# Editing a minibinder against a Chloroflexota macro domain protein

The target is a macro domain-containing protein from a Chloroflexota bacterium.

Target sequence: MKEITGNLWTYLASWVAITTNGVVKRDGSAVMGRGVALQAARRFPCLPYELGARIRQHGNRVFVFPHYRLYTLPVKHRYWEEADLDLIASSCRQLAAMVPPDQTVYLVRPGCGAGRLAWQDVRPVIAPILDDRFFIVYLPGQ

Starting binder sequence: MPKLKGFSEKDQKDAEKLSKEAIASFKKQGKTEKEAEKKAKEIMKEYFGDKDPEPATILFNFYYNQ

Structure prediction before any mutation:
């Protein structure tokens, strides 16, 4: 696992992962919340409905959307709760198993934005799981 | 069985469950009952969308008055 400063969306020519939660609204769309998931929904207006359908069918787990070069990485059970460190670890194991060996994936610090976890608590848990295919992109001063 | 206009039995059961879970979650975070109720109403509006925000409030109040 490597850490770099920057903006996640500058890596659009590569694969990115966004952090998500498990709530699906009555209309079938996932709640994107704030941060990178909201930014993804603005870029891909159908993504909330595609994600919501996946969650209803398969539960709150990692999904791949190849047409967006995008993974969704659950960090919360419900969007109004804090991020769940055990869920983050499980999601990272699913992601590491799903990503092909020749693919590079860029993601933000899971659960550390709206999820309210400290990076110092998340990093030791996910660093053994996410190998050098994975780049954690963070802003200066995080 | 009284049914709210525009809401199925499933919608009413989902709304009741969601309201209870949201209130419990906010109380664990240290919110007062009044603060938790306000936040749960906002979640109900989000869950039902902009289509019918007043029915979401009506469903919440129906649950709370039982």
């Amino acid at each position: 696992m490597k850490e770099i400063t920057g903006n996640l969306w500058t890596y659009l020519a590569s694969w990115v992962a966004i952090t998500t939660n498990g709530v699906v609204k009555r209309d079938g769309s996932a709640v994107m919340g704030r941060g990178v998931a909201l930014q993804a929904a603005r870029r891909f207006p159908c993504l909330p409905y595609e994600l919501g359908a996946r969650i209803r069918q398969h539960g709150n787990r990692v999904f791949v959307f190849p047409h967006y070069r995008l993974y969704t990485l659950p960090v919360k059970h419900r969007y109004w709760e804090e991020a769940d460190l055990d869920l983050i670890a499980s999601s990272c194991r699913q992601l590491a198993a799903m990503v092909p060996p020749d693919q590079t994936v860029y993601l933000v610090r899971p659960g550390c934005g709206a999820g309210r976890l400290a990076w110092q608590d998340v990093r030791p848990v996910i660093a053994p799981i996410l190998d050098d295919r994975f780049f954690i992109v963070y802003l200066p001063g995080q | 069985m009284p049914k709210l206009k525009g809401f199925s039995e499933k919608d009413q059961k989902d709304a009741e469950k969601l309201s209870k879970e949201a209130i419990a979650s906010f109380k664990k975070q240290g919110k007062t009952e009044k603060e938790a109720e306000k936040k749960a109403k906002e979640i109900m509006k989000e869950y039902f969308g902009d289509k019918d925000p007043e029915p979401a409030t009506i469903l919440f109040n129906f649950y709370y008055n039982q």

The structures and binding outcomes described here are all computed predictions, with no affinity measurements behind them.

## Contacts with target R78 and R26

Trial 1 makes the edit E21→W in helix 1 of the starting design, which serves as the incumbent, the best design so far. Binder E21 forms a salt bridge with target R78. The predicted effect on binding is unfavorable. The variant cannot be placed on the target with confidence, so there are no new contacts to read. Tryptophan has no negative charge to offer the arginine, which may explain the loss.

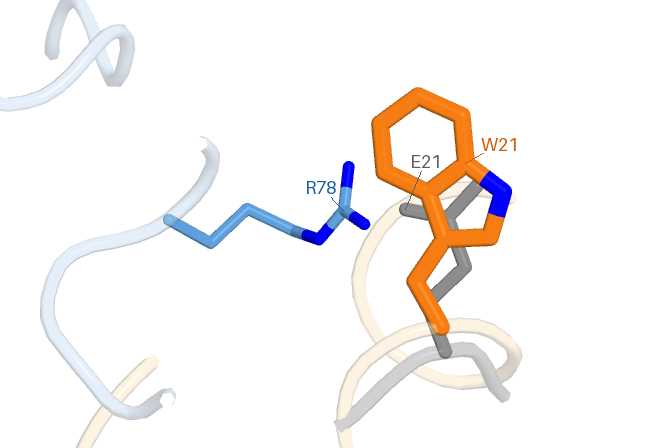
E21→W and target R78, with the old side chain in gray, the new one in orange and the target in blue. The close-ups each come from a single predicted structure, whose polar contacts are dashed; a bond that most other predictions lack is treated as absent in the text.

Trial 2 tests Y47→E in helix 2. Binder Y47 rests against target K25 and R26, and its backbone hydrogen-bonds to that of R26. This variant's predicted binding is weaker than the incumbent's, and no reliable binding geometry emerges. Glutamate might seem a natural partner for these basic residues, but lysine and arginine also have long hydrocarbon stems, which an aromatic ring probably covers better.

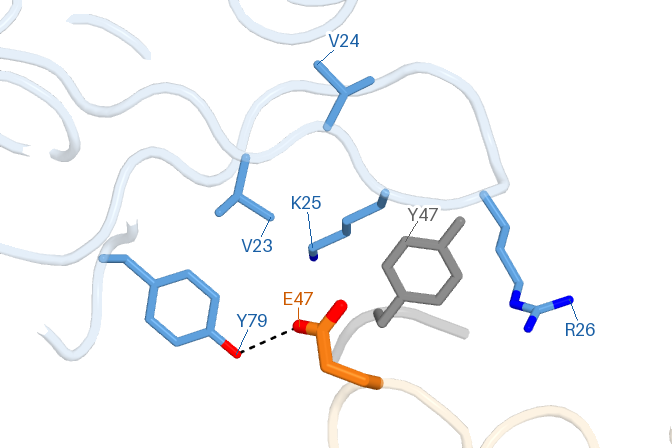
Y47→E with target V23, V24, K25, R26 and Y79.

Trial 3 moves one residue along to F48→Q, replacing a binder ring that lies against target R26. The computed binding outlook is strongly negative. Again the binder's placement is uncertain. Glutamine is polar and flexible, and it probably cannot supply the flat, nonpolar surface that phenylalanine presents to the arginine.

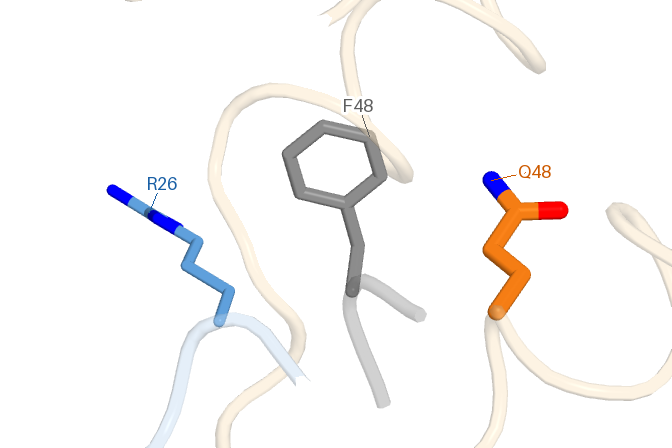
F48→Q near target R26, with the variant laid onto the earlier design's pose.

## Helix positions around target W80

Trial 4 introduces S19→T in helix 1, where the binder's serine makes no consistent contact with the target. Predicted binding after the edit is greatly improved, and this design becomes the incumbent. T19 has no lasting contact either, but binder S25 now hydrogen-bonds to target W80 and E81. The benefit appears to be indirect. Threonine's extra methyl group may adjust how helix 1 sits, though the contacts do not establish a mechanism.

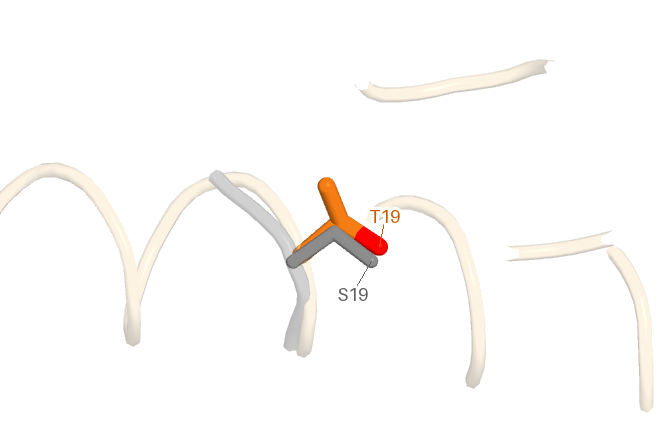
S19→T, with no target residue close enough to be drawn.

Trial 5 adds A22→I and N61→K to the incumbent, which now carries T19. Binder A22 only grazes target W80, while N61, in helix 3, has no regular partner on the target. The pair is predicted to be highly unfavorable. No dependable model of the complex results. A branched isoleucine could crowd the space beside W80, but its effect cannot be separated from that of the new lysine.

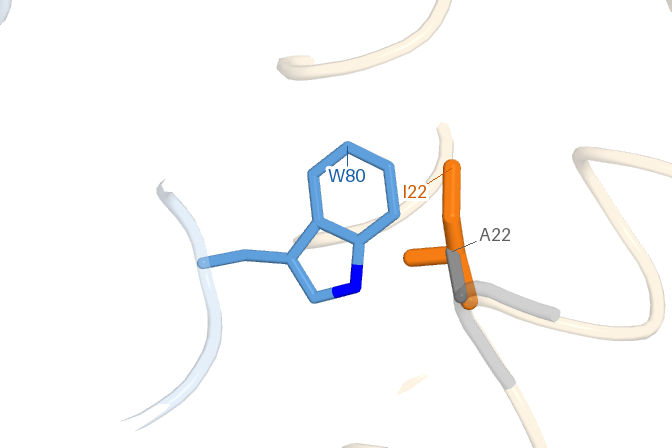
A22→I, one of this trial's edits, beside target W80.

Trial 6 combines I43→Y and F48→Y in helix 2. In the incumbent, I43 leans on target W80 and F48 on target R26. The variant is expected to bind far more weakly than the incumbent, and its position on the target is unresolved. Both edits add bulk and a hydroxyl group to nonpolar side chains. Either could disturb the fit, and this trial alone cannot tell which does.

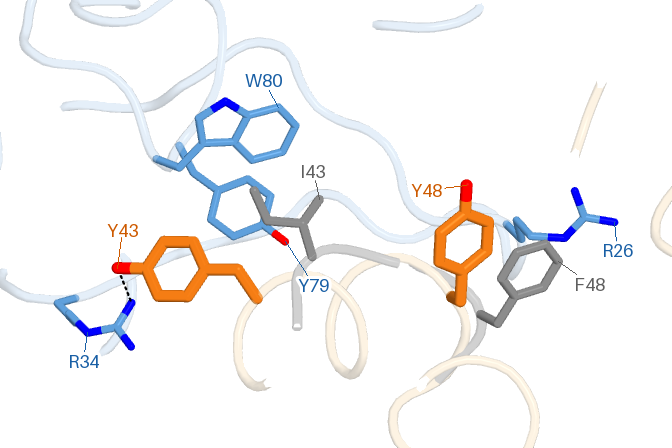
I43→Y and F48→Y with target R26, R34, Y79 and W80.

Trial 7 makes the single edit A22→M at the binder alanine that brushes target W80. The modelled outlook for binding is strongly negative. M22 does pack against W80, and the backbone of binder G6 gains a hydrogen bond to target R26. However, binder S25 loses its bonds to target W80 and E81, and binder Y47 no longer packs against R26. The longer side chain seems to make its own contact at the cost of shifting its neighbors.

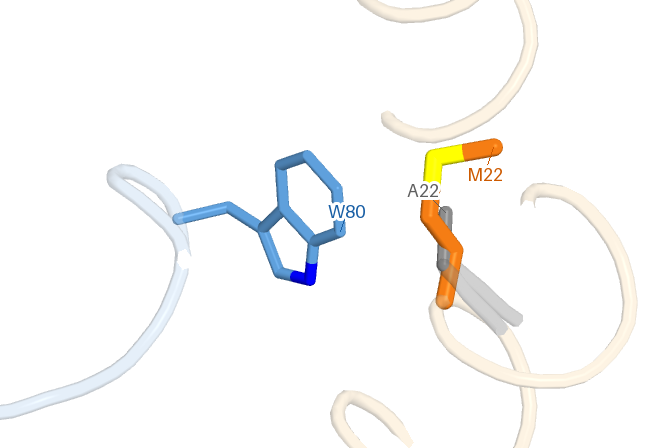
A22→M next to target W80.

Trial 8 pairs S25→W with F48→Y. Binder S25 hydrogen-bonds to target W80 and E81, and binder F48 covers target R26. Binding after these edits is predicted to be sharply reduced. The complex is too uncertain for its contacts to be read. Tryptophan removes the serine hydroxyl and demands much more room, but with position 48 also changed, the loss cannot be assigned to it.

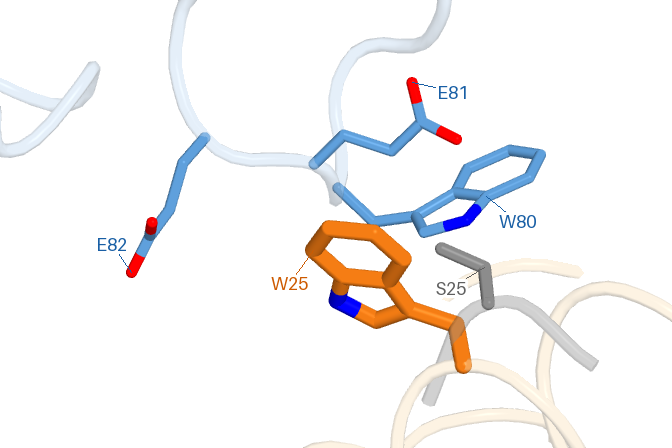
S25→W, one of this trial's edits, with target W80, E81 and E82.

## The target's K25–R26 loop and nearby aromatics

Trial 9 makes E46→Q and Y47→W. Binder E46 now hydrogen-bonds to target Y79 and packs against it, while Y47 retains its contacts with target K25 and R26. Together the edits have essentially no predicted effect, so the incumbent stays.

Q46 keeps the hydrogen bond to Y79. W47 preserves the tyrosine's packing and backbone bond, and adds a hydrogen bond to the backbone of target V24. Elsewhere, binder A22 settles against target W80 and the F48 backbone bonds to target R26, but binder K10 comes near the like-charged target R56. Gains and costs may cancel. Set beside Y47→E, this result suggests that an aromatic ring is the useful feature at position 47.

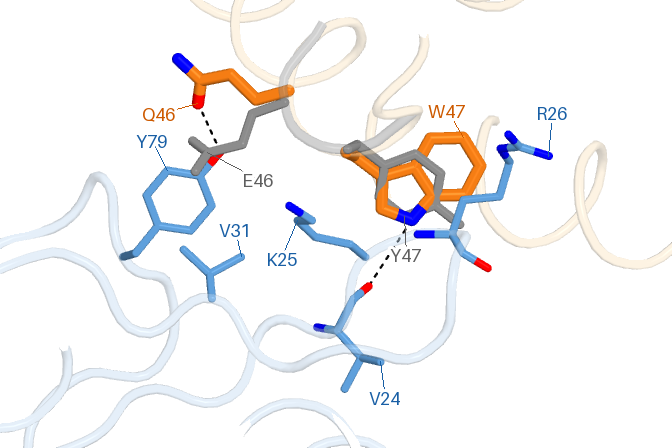
Y47→W and E46→Q with target V24, K25, R26, V31 and Y79.

Trial 10 tests E21→D with A22→R, changing the binder's salt bridge to target R78 and its slight contact with target W80. Predicted binding is far weaker than the incumbent's, with no trustworthy arrangement of the complex. Aspartate keeps the negative charge but has less reach, while arginine brings bulk and a positive charge into the neighborhood of R78. Either or both could be responsible.

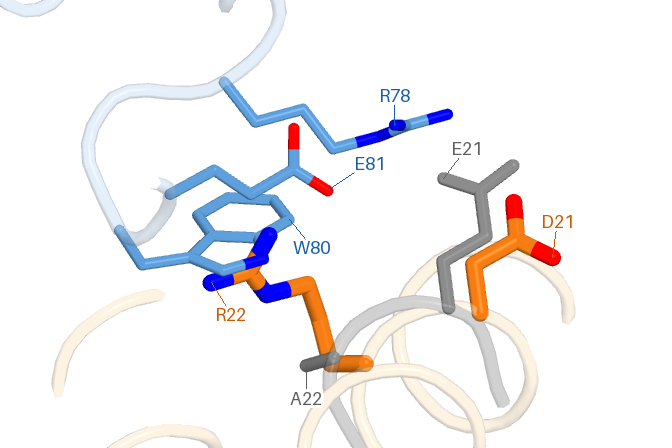
E21→D and A22→R near target R78, W80 and E81, with the variant laid onto the earlier design's pose.

Trial 11 replaces a pair of binder phenylalanines through F26→Q and F48→M. F26, in helix 1, packs against target W80, and F48 against target R26. The computed outlook is strongly negative.

M48 still meets R26, but Q26 hardly reaches W80. Hydrogen bonds from binder S25 to target W80 and E81, and from binder E46 to target Y79, disappear. Instead, the backbones of binder I43 and Y47 bond to Y79, and E46 touches target V31. Losing the rings plausibly loosens the fit, though their separate contributions are unknown.

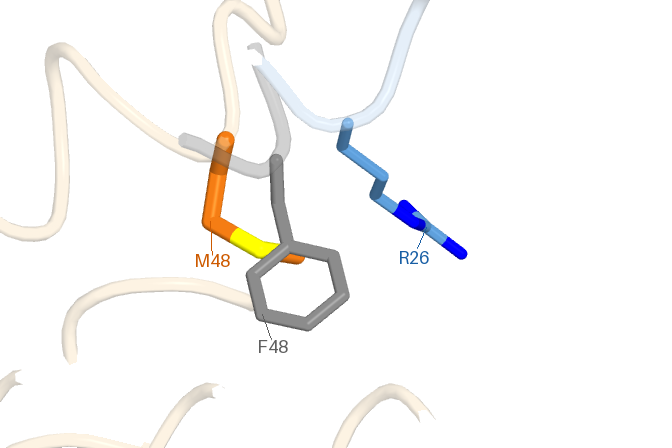
F48→M, one of this trial's edits, against target R26.

Trial 12 tests F48→Y alone, adding just a hydroxyl to the binder ring that lies on target R26. Modelled binding after the edit is greatly reduced. Y48 still packs against R26 and the binder's G6 backbone gains a bond to it, but binder S25 loses its bonds to target W80 and E81. The position may have little tolerance for extra size or polarity. This edit could by itself account for the losses in trials 6 and 8, so those say little about I43→Y or S25→W.

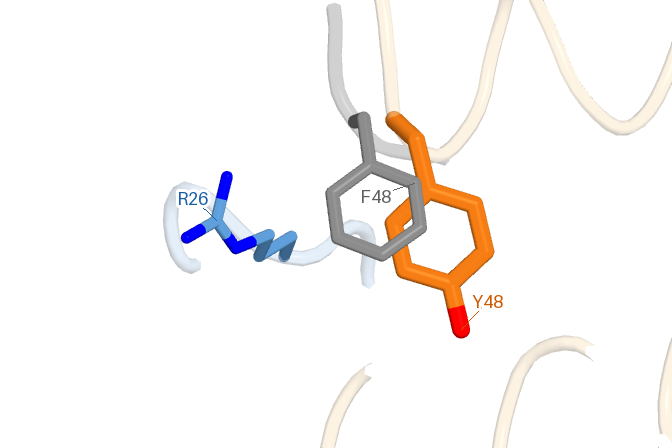
F48→Y against target R26.

Trial 13 combines A22→E, at the edge of target W80, with F48→L, at the binder's contact with target R26. The predicted effect is highly unfavorable. E22 packs against W80 and L48 against R26, with no changes elsewhere, so the contacts do not explain the drop. A charge beside the tryptophan could be costly, as could exchanging a flat ring for a branched side chain.

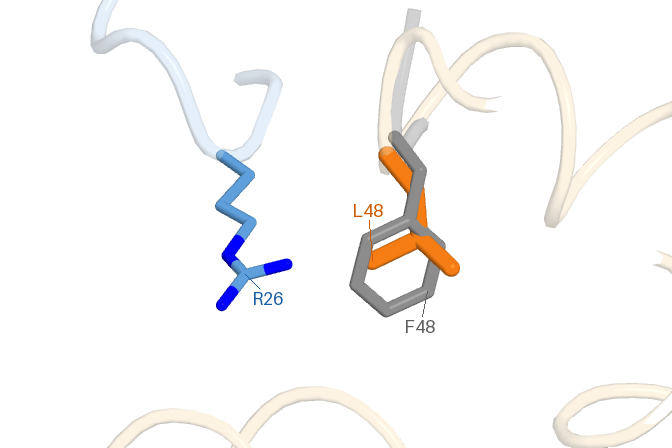
F48→L, one of this trial's edits, against target R26.

## Packing against target Y79, W80 and R26

Trial 14 makes L18→Y in helix 1, where the binder's leucine sits against target W80. This variant's computed binding is far weaker than the incumbent's. Y18 still contacts W80, but the hydrogen bonds from binder S25 to target W80 and E81, and from binder E46 to target Y79, are lost. E46 instead forms a salt bridge with target K25 and touches V31, while the binder's I43 backbone bonds to Y79. The rearrangement suggests that leucine's shape suits this spot better.

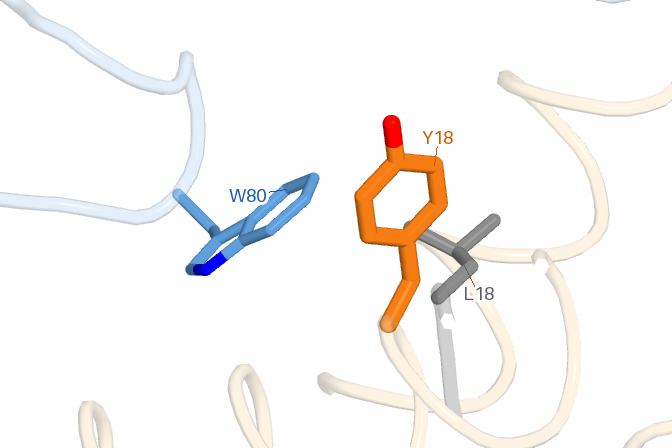
L18→Y beside target W80.

Trial 15 introduces I43→A and P53→S. Binder I43 packs against target W80, while P53, in helix 3, has no persistent target contact. The predicted binding outlook is positive, and this variant becomes the incumbent.

A43 packs against both Y79 and W80 of the target, and its backbone hydrogen-bonds to Y79. S53 makes no steady contact. Binder A22 now packs against target W80, Q29 against target E82, and E46 forms a salt bridge with target K25. A smaller residue at 43 may let the helices nestle closer, although P53→S could contribute through the binder's fold. The S25 hydrogen bonds and the E46 bond to Y79 vanish here too, so their loss alone is unlikely to explain the earlier declines.

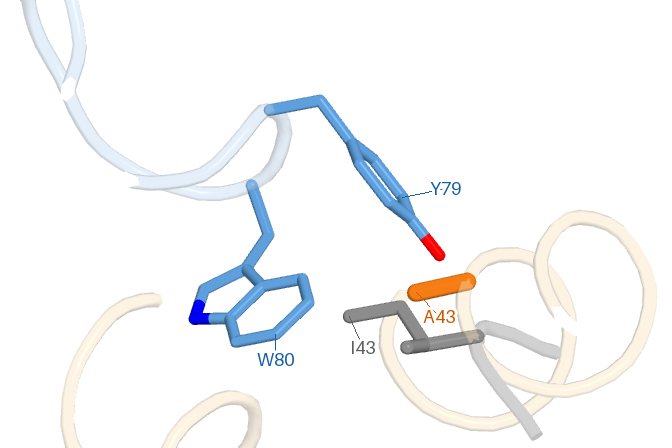
I43→A, one of this trial's edits, with target Y79 and W80.

Trial 16 applies D11→Y and L18→I to the incumbent carrying T19, A43 and S53. Binder D11 packs against target R26 and forms a salt bridge with it, and L18 rests on target W80. Predicted binding after the edits is sharply reduced.

Y11 keeps the packing but cannot form the salt bridge. I18 still touches W80, now joined by binder M44. Binder E46 and Y47 lose their contacts with target K25, and Y47 also loses its backbone bond to R26. The missing charge may weaken the hold on this loop, though isoleucine's different branching could also matter.

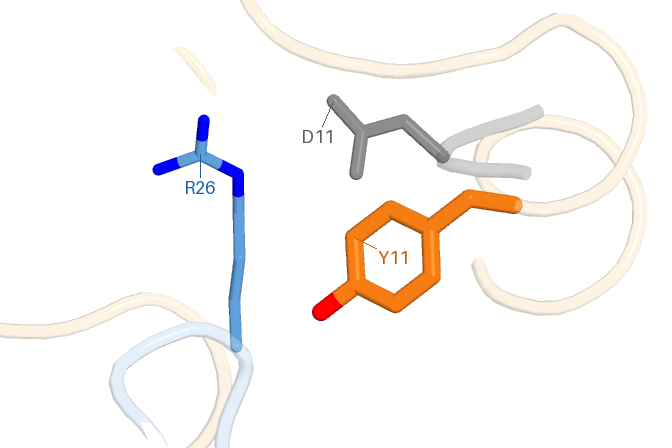
D11→Y, one of this trial's edits, beside target R26.

## What the target asks of a binder

The best design overall comes from trial 15 and carries S19→T, I43→A and P53→S. It has a confidently modelled interface and is predicted to bind far better than the starting design.

Final binder sequence: MPKLKGFSEKDQKDAEKLTKEAIASFKKQGKTEKEAEKKAKEAMKEYFGDKDSEPATILFNFYYNQ

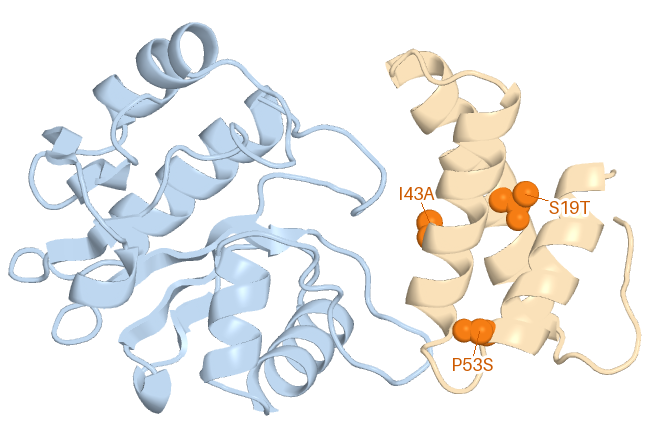
The final complex, with the target in pale blue, the binder in pale orange and side chains that differ from the start as orange spheres.

The predictions favor a close, largely nonpolar fit around the target's Y79 and W80. Binder L18, A22, F26 and A43 surround W80, and Q29 hydrogen-bonds to its backbone. Leucine is preferred at 18 and alanine at 22, where every larger replacement appears in a variant with weaker predicted binding. Alanine at 43 is favored in combination with S53. Threonine at 19 gives the largest predicted gain without a steady target contact of its own.

At the target's basic residues, the predictions favor both aromatic packing and acidic partners. Binder position 47 suits an aromatic ring against target K25 and R26, and position 48 suits phenylalanine over every alternative tried. Binder D11 and D52 pair with target R26, E46 with K25, and E21 with R78, although E46→Q is tolerated alongside Y47→W.

The predictions argue against adding bulk at binder positions 18 and 22, removing the acid at 21, trading the ring at 47 for a charge, or adding even a hydroxyl at 48. Across these trials, a new contact is a poor guide to predicted binding unless the surrounding fit is considered with it.